# Designing a minibinder against a Bet v I/major latex protein domain

The site on this target, a Bet v I/Major latex protein domain-containing protein from Pentapetalae, poses a mixed chemical problem. A helix rich in charged residues lies beside strands and loops bearing hydrophobic side chains and more charges. A 65-residue binder has to cover the greasy parts without stranding polar groups. Every structure and binding effect here is computed, and however plausible, none has been measured.

Target sequence: MGVFTYESEVTSSVPPAKMFKAAILDSDNLIPKIRPQDIKSVEILQGQGGPGTIKKIHFGEGRKFKSMTHRVDAIDKENFTFSYTVIDGDVLTSGIESISHELKVVASPDGGCIYKNTKKYHTKAGVEISEEHVKGGKEESLALFKAIEAYVLAHPDAY

Starting binder: GKANYTEEEKEALEALNDLIAFYSARSGEETGRKLLEDLRSKRSAFENDKTTAQSVKIFIAIMMQ

The predicted pose of the binder on its target:
Amino acid sequence: MGVFTYESEVTSSVPPAKMFKAAILDSDNLIPKIRPQDIKSVEILQGQGGPGTIKKIHFGEGRKFKSMTHRVDAIDKENFTFSYTVIDGDVLTSGIESISHELKVVASPDGGCIYKNTKKYHTKAGVEISEEHVKGGKEESLALFKAIEAYVLAHPDAY
Amino acid sequence: GKANYTEEEKEALEALNDLIAFYSARSGEETGRKLLEDLRSKRSAFENDKTTAQSVKIFIAIMMQ
Repeated sequence: MGVFTYESEVTSSVPPAKMFKAAILDSDNLIPKIRPQDIKSVEILQGQGGPGTIKKIHFGEGRKFKSMTHRVDAIDKENFTFSYTVIDGDVLTSGIESISHELKVVASPDGGCIYKNTKKYHTKAGVEISEEHVKGGKEESLALFKAIEAYVLAHPDAY
Repeated sequence: GKANYTEEEKEALEALNDLIAFYSARSGEETGRKLLEDLRSKRSAFENDKTTAQSVKIFIAIMMQ
């Protein structure tokens, strides 16, 4: 049994409340609209969006894998935090049992935000996750974040 | 390839080759090109015994997330 923790953050000029709304609260609608080649749709399998909600993420035609399933673990709209766990998908077929994500949006001094993501890989015994394994996903995550940022900046009344 | 790959090693190499073919048919976006470069580098490392089949499968799973 292992737990491997990887953290990242990205700075943006978008204020924290707007970023939290766009990138976290409304992401199920926004991302398929702006990046359908990556995410075609998000399907709610159980729940109403709060903790315990189960979502199936349907990947677009630009992705080899077909889907991934998330469980919402926690939402704190006052402090701009959101936690979820990947509980099913092709990512979990190689000795990874689950992947938990803790997202946090904090204010930066200049009125923008810092978007933080802590990932924890929960693995079977004898399975290790290294930086080499995780670096390939960083560019896709950054491209998605930049697309959301660009949308928010281009549509100042949307969020 | 080598004639003495285990079944797990054959599976890992086939998965890499399938992904390389998938992303080779896609051009235009820099991230797609970077993924292809990373896949080819990983295949070379595997063929030169610099990484294991298990590590390749984990790499693929996380990359495609």

Each step mutates the binder and is compared with the baseline, the best design up to that point.

## Step 1: K2R/F59Y

Binder K2 has no steady contact, while F59, on helix 3, rests against target H133. The pair leaves the prediction essentially unchanged and is not kept. R2 finds no partner, and Y59 only grazes the target's E132, H133 and G136, although binder K34 gains a salt bridge to target E139.

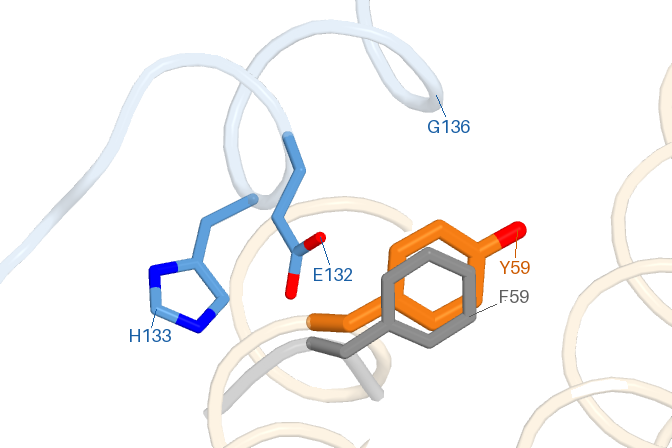
F59Y near E132, H133 and G136, with the old side chain gray, the new one orange and target residues blue. Dashes in these pictures mark polar contacts in a single prediction; only those that persist from model to model count as bonds in the text.

## Step 2: K42W/F59Y

F59Y returns alongside a mutation of K42, which forms a salt bridge from helix 2 to target E132. This design is predicted to bind better and becomes the baseline. W42 lies against the target's E132 and H133, and Y59 against H133. The broad indole may be worth more than an exposed ion pair, though tryptophan is not tested alone.

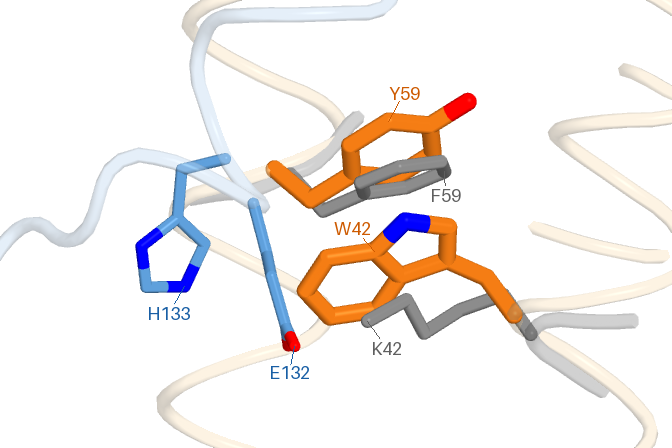
K42W and F59Y beside target E132 and H133.

## Step 3: A61S/I62P

On helix 3, A61 touches target V91, and I62 nestles among the target's I96, Y121, I129, H133 and V134. The variant falls far behind in the prediction, with no reliable placement on the target. Proline probably disrupts the helix while removing a hydrophobic anchor, and serine may add to the cost.

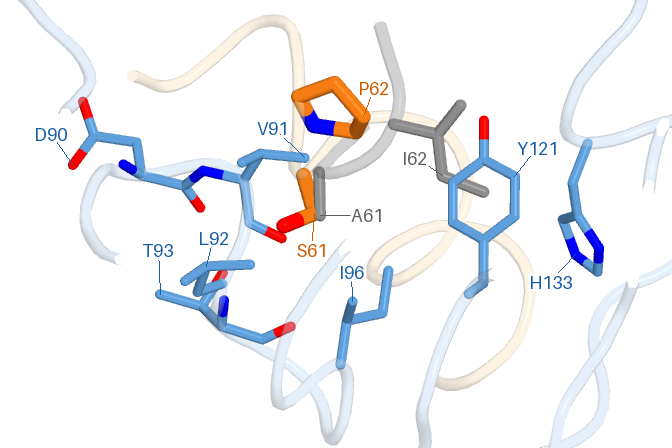
A61S/I62P laid onto the earlier pose, near target V91, I96, Y121 and H133.

## Step 4: E29D/W42Y

Binder loop residue E29 brushes the target's R35 and Q37, and W42 covers its E132 and H133. Predicted binding is worse. D29 has no stable partner and Y42 barely reaches the tryptophan's, suggesting that ring size matters, though either mutation could contribute.

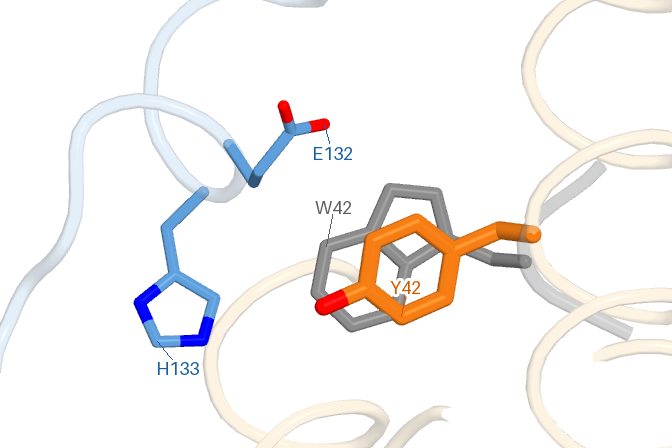
W42Y beside target E132 and H133.

## Step 5: Y23P

Y23, on helix 1, skims the target's G62, R63, K64 and E140. The prediction hardly moves, and the baseline stays. P23 makes no lasting contact, binder F22 loses its packing, and binder R26 settles against target E140 and the like-charged R63. This part of the interface seems able to rearrange at little cost.

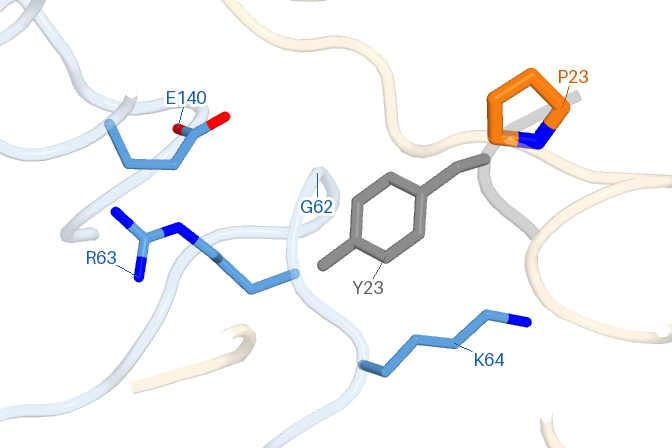
Y23P near target G62, R63, K64 and E140.

## Step 6: K57S/I58M

On helix 3, K57 grazes target S94, and I58 sits against the target's V127 and H133. The pair comes out behind in the prediction. Yet the backbone of S57 hydrogen-bonds to S94, and M58 reaches the target's S94, I96, I129 and H133, giving up V127. These contacts do not readily explain the loss.

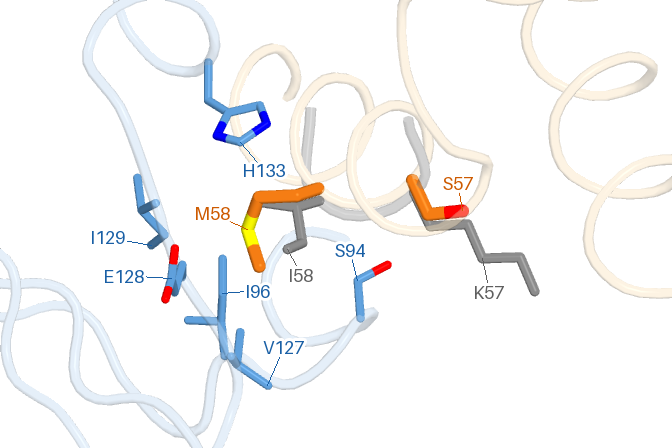
K57S/I58M among target S94, I96, V127, I129 and H133.

## Step 7: Q65D

The binder's terminal Q65 touches target V91 and makes a backbone hydrogen bond to target R63. Aspartate is predicted to bind about equally and is not adopted. It contacts the target's I99, forms a salt bridge with K119 and hydrogen-bonds to Y121. Desolvating the carboxylate, or binder Y59's lost contact with target H133, may cancel those gains.

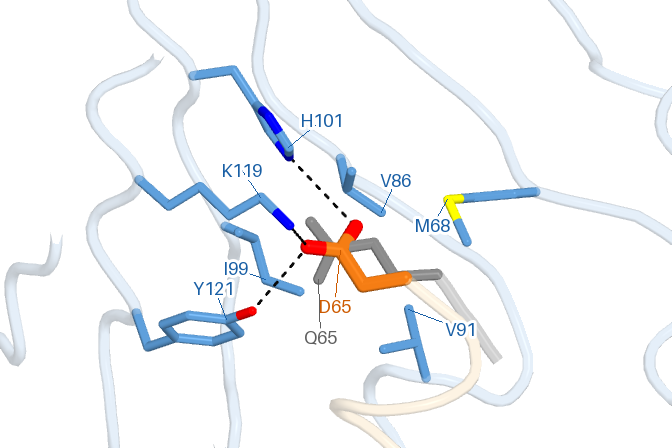
Q65D near target V91, I99, K119 and Y121.

## Step 8: F22W/Q65Y

F22, on helix 1, lies along the target's G62, R63 and K64, while Q65 meets R63 and V91. The prediction is level, so neither mutation stays. W22 retains R63 and K64, and Y65 spreads over the target's M68, V86, V91, I99 and H101, hydrogen-bonding to H101. Binder Y59 again leaves target H133, perhaps offsetting the added packing.

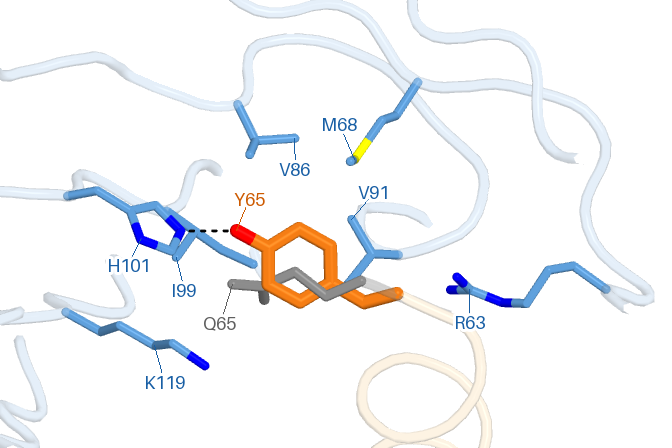
Q65Y among target R63, M68, V86, V91, I99 and H101.

## Step 9: I60E/A61L

Binder I60 is in marginal contact with target F65, and A61 faces target V91. The variant is predicted to bind far worse, and no dependable complex emerges. Leucine may crowd a tight spot, or glutamate may bring charge too near a hydrophobic surface.

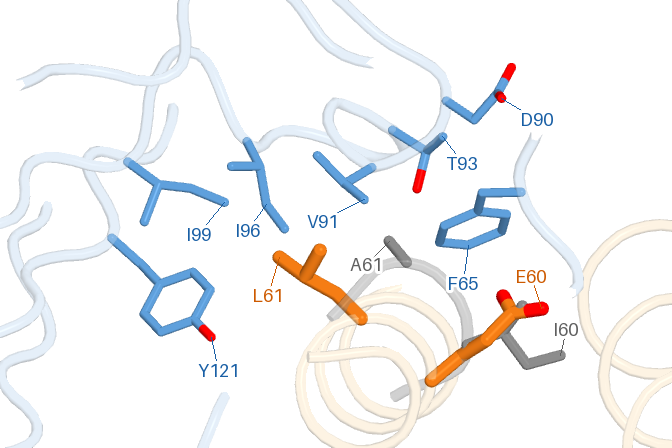
I60E/A61L near target F65, V91, I96 and I99.

## Step 10: D38L

Binder D38, on helix 2, only just reaches target G136. Leucine makes no real difference to the prediction and is set aside. It leans on target K135, and binder L35 gains the target's G136 and E140, but binder M64 loses a backbone hydrogen bond to target R63. The trade appears even.

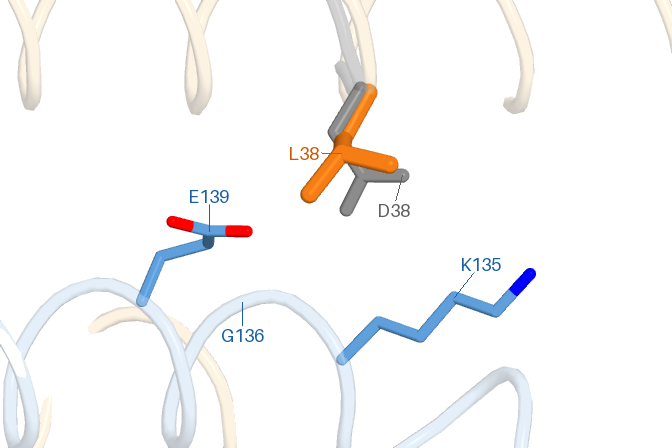
D38L beside target K135, G136 and E139.

## Step 11: K57L/Y59E

K57 lightly touches target S94, and Y59 rests on target H133. Predicted binding is much worse, with the binder's position left uncertain. Replacing a ring with a carboxylate near target E132 is a plausible cause, though K57L may share the responsibility.

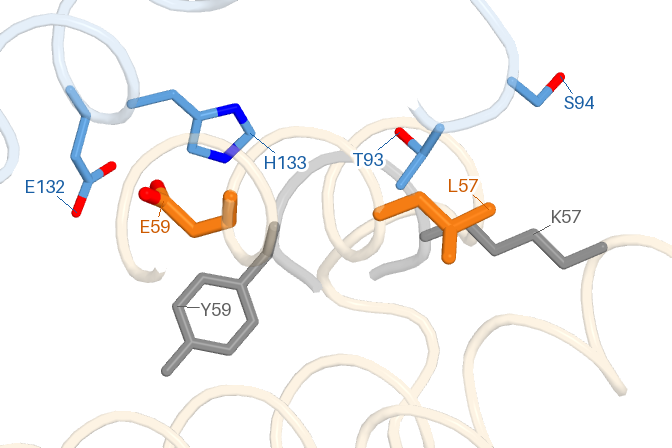
K57L/Y59E near target T93, S94, E132 and H133.

## Step 12: Y23M/L35D

Y23 skims the target's G62, R63, K64 and E140, and L35, on helix 2, also brushes E140. This pair comes out far behind in the prediction and yields no credible pose. Since position 23 tolerated proline, suspicion falls on D35, which would put negative charge beside the target's E139 and E140.

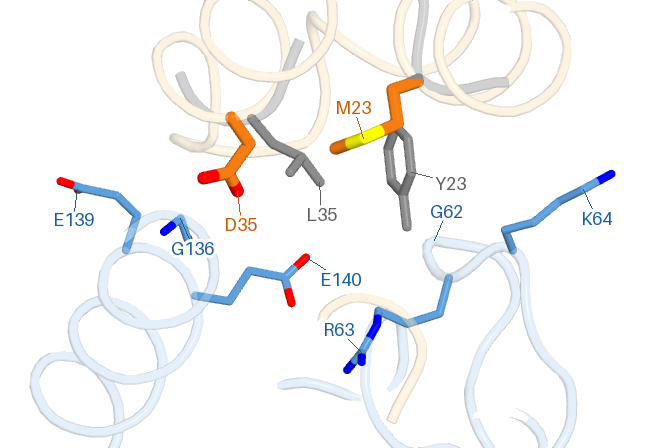
Y23M/L35D laid onto the earlier pose, near target R63, G136, E139 and E140.

## Step 13: F22Y/Q65V

F22 lies along the target's G62, R63 and K64, and Q65 contacts R63 and V91. The variant comes out ahead in the prediction and is the new baseline. Y22 hydrogen-bonds to the target's D38, R63 and Q37 backbone, while V65 fits against its M68, V91 and I99. Binder Y23 also gains a hydrogen bond to target E140. A hydroxyl suits the polar loops and valine the hydrophobic patch, so either could be responsible.

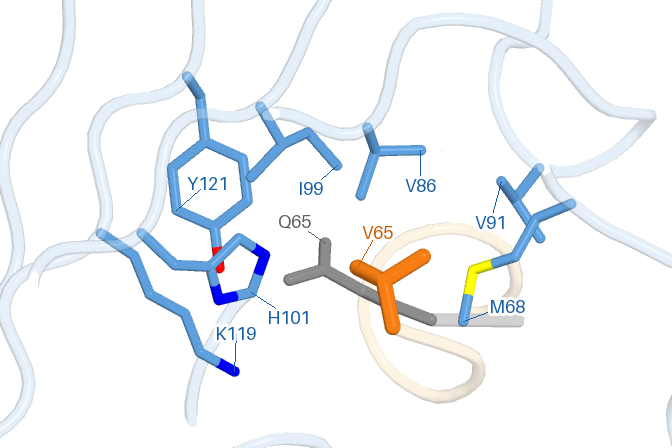
Q65V among target M68, V86, V91 and I99.

## Step 14: E30Y/S55A

E30, on helix 2, has no steady partner, whereas S55, on helix 3, hydrogen-bonds to target H133 through both backbone and side chain. The design is predicted to bind far worse. Y30 scarcely meets target E139, A55 keeps only the backbone bond, and binder Y22 loses its bonds to the target's Q37 and D38. Removing the hydroxyl with nothing in its place may matter, but the mutations cannot be separated.

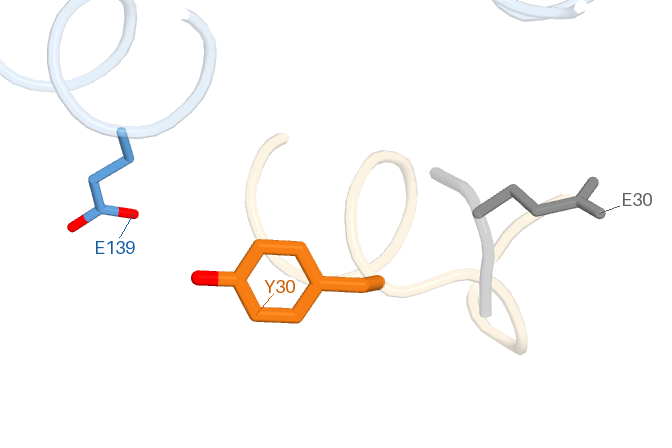
E30Y near target E139, with the old binder laid onto the new pose.

## Step 15: I62L

I62 occupies the pocket formed by the target's I96, Y121, I129, H133 and V134. Leucine is predicted to bind better and is carried forward. It keeps all but V134, while binder A61 gains target F65 and the V65 backbone bonds to target K119. Leucine's different branching and greater helix propensity probably seat the end of helix 3 better, even though binder Y22 releases the target's Q37 and D38.

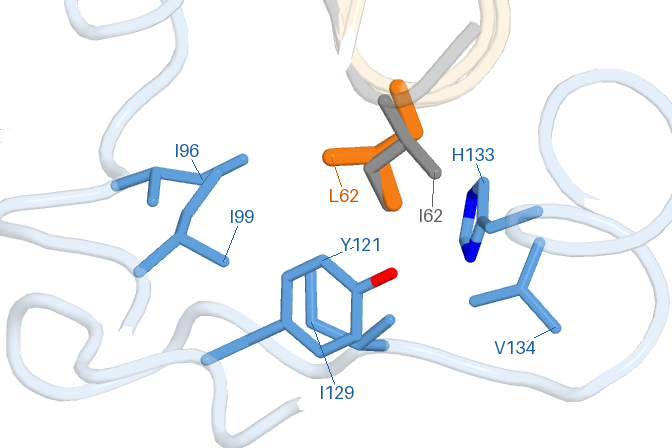
I62L among target I96, Y121, I129, H133 and V134.

## Step 16: A61V/L62R

A61 now touches the target's F65 and V91, and L62 fills the pocket by I96 and Y121. The pair drops far behind in the prediction, leaving no trustworthy binding mode. Arginine would bury a charge among hydrophobic residues, and valine may be too bulky at 61.

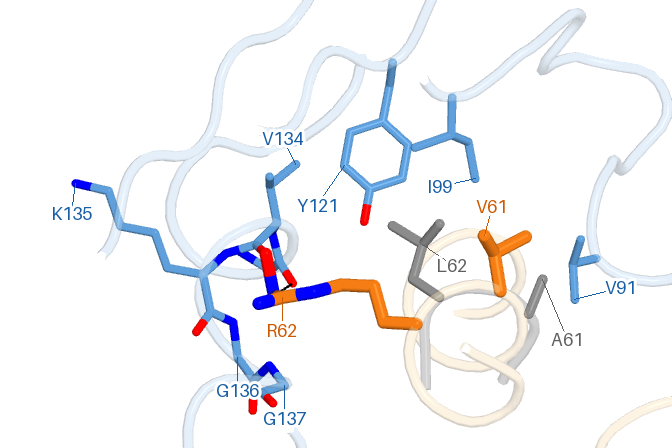
A61V/L62R near target V91, I99, Y121, H133 and V134.

## Step 17: D38S/L62I

In this baseline, binder D38 forms a salt bridge with target K135, and L62 contacts the target's I96, Y121, I129 and H133. The variant is predicted to bind worse. S38 has no lasting contact, and although I62 regains target V134, the bond from binder V65 to target K119 disappears. This fits the preference for leucine, with the broken salt bridge possibly contributing.

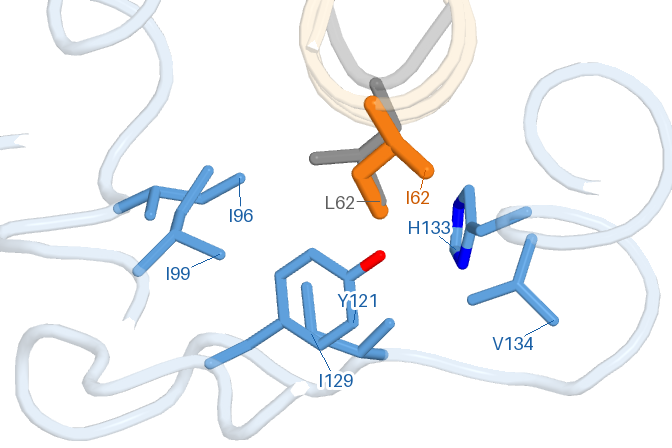
L62I among target I96, Y121, I129, H133 and V134.

## Step 18: S55Y/K57Y

S55 hydrogen-bonds to target H133, and K57 grazes target S94. The prediction is roughly a tie, so the baseline stands. Y55 lies against the target's V127 and H133 and bonds to its E128 backbone, while Y57 reaches target K64. The new packing may compensate for the serine's bonds and for contacts lost by binder Y22 and Y23.

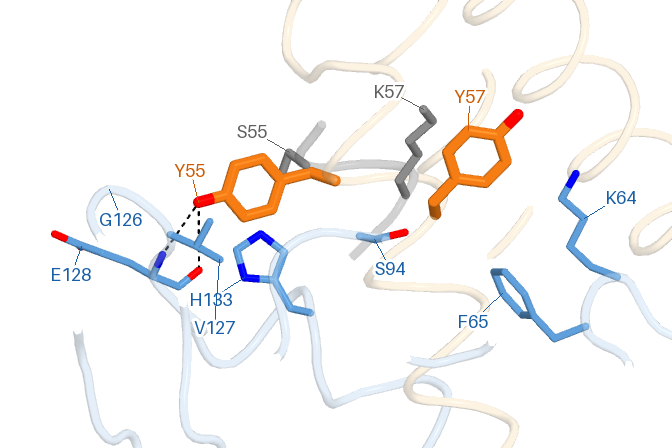
S55Y/K57Y near target K64, S94, V127, E128 and H133.

## What the target wants from a binder

The best design is the baseline from step 15, carrying F22Y/K42W/F59Y/I62L/Q65V. It is predicted to bind far better than the starting binder, with a confidently modelled interface.

Final binder: GKANYTEEEKEALEALNDLIAYYSARSGEETGRKLLEDLRSWRSAFENDKTTAQSVKIYIALMMV

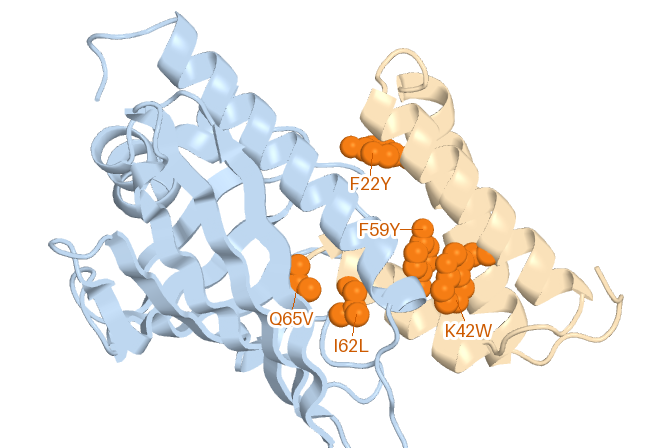
The final complex, with the target pale blue, the binder pale orange and side chains that differ from the start as orange spheres.

The predictions favor a hydrophobic anchor at the end of helix 3. Leucine at binder position 62, in the pocket by the target's I96 and Y121, is the only mutation that improves the prediction on its own. Around it, they favor a small alanine at 61 and a valine at 65 against the target's M68, V91 and I99, although 65 tolerates quite different side chains.

Target H133 is the other focus, surrounded by the binder's large aromatic W42, aromatic Y59, aliphatic I58 and hydrogen-bonding S55. Along the same target helix, binder L35 supplies nonpolar packing and D38 pairs with target K135. On helix 1, Y22 and Y23 offer hydrogen bonds to the target's R63 and E140, though these look more dispensable.

The predictions argue against proline or charge at binder position 62, replacing the alanine at 61, shrinking the ring at 42, and acidic residues at 35, 59 or 60. Those cautions all come from paired mutations, so each remains an inference. Extra contacts alone often bring no predicted gain, especially when others slip elsewhere.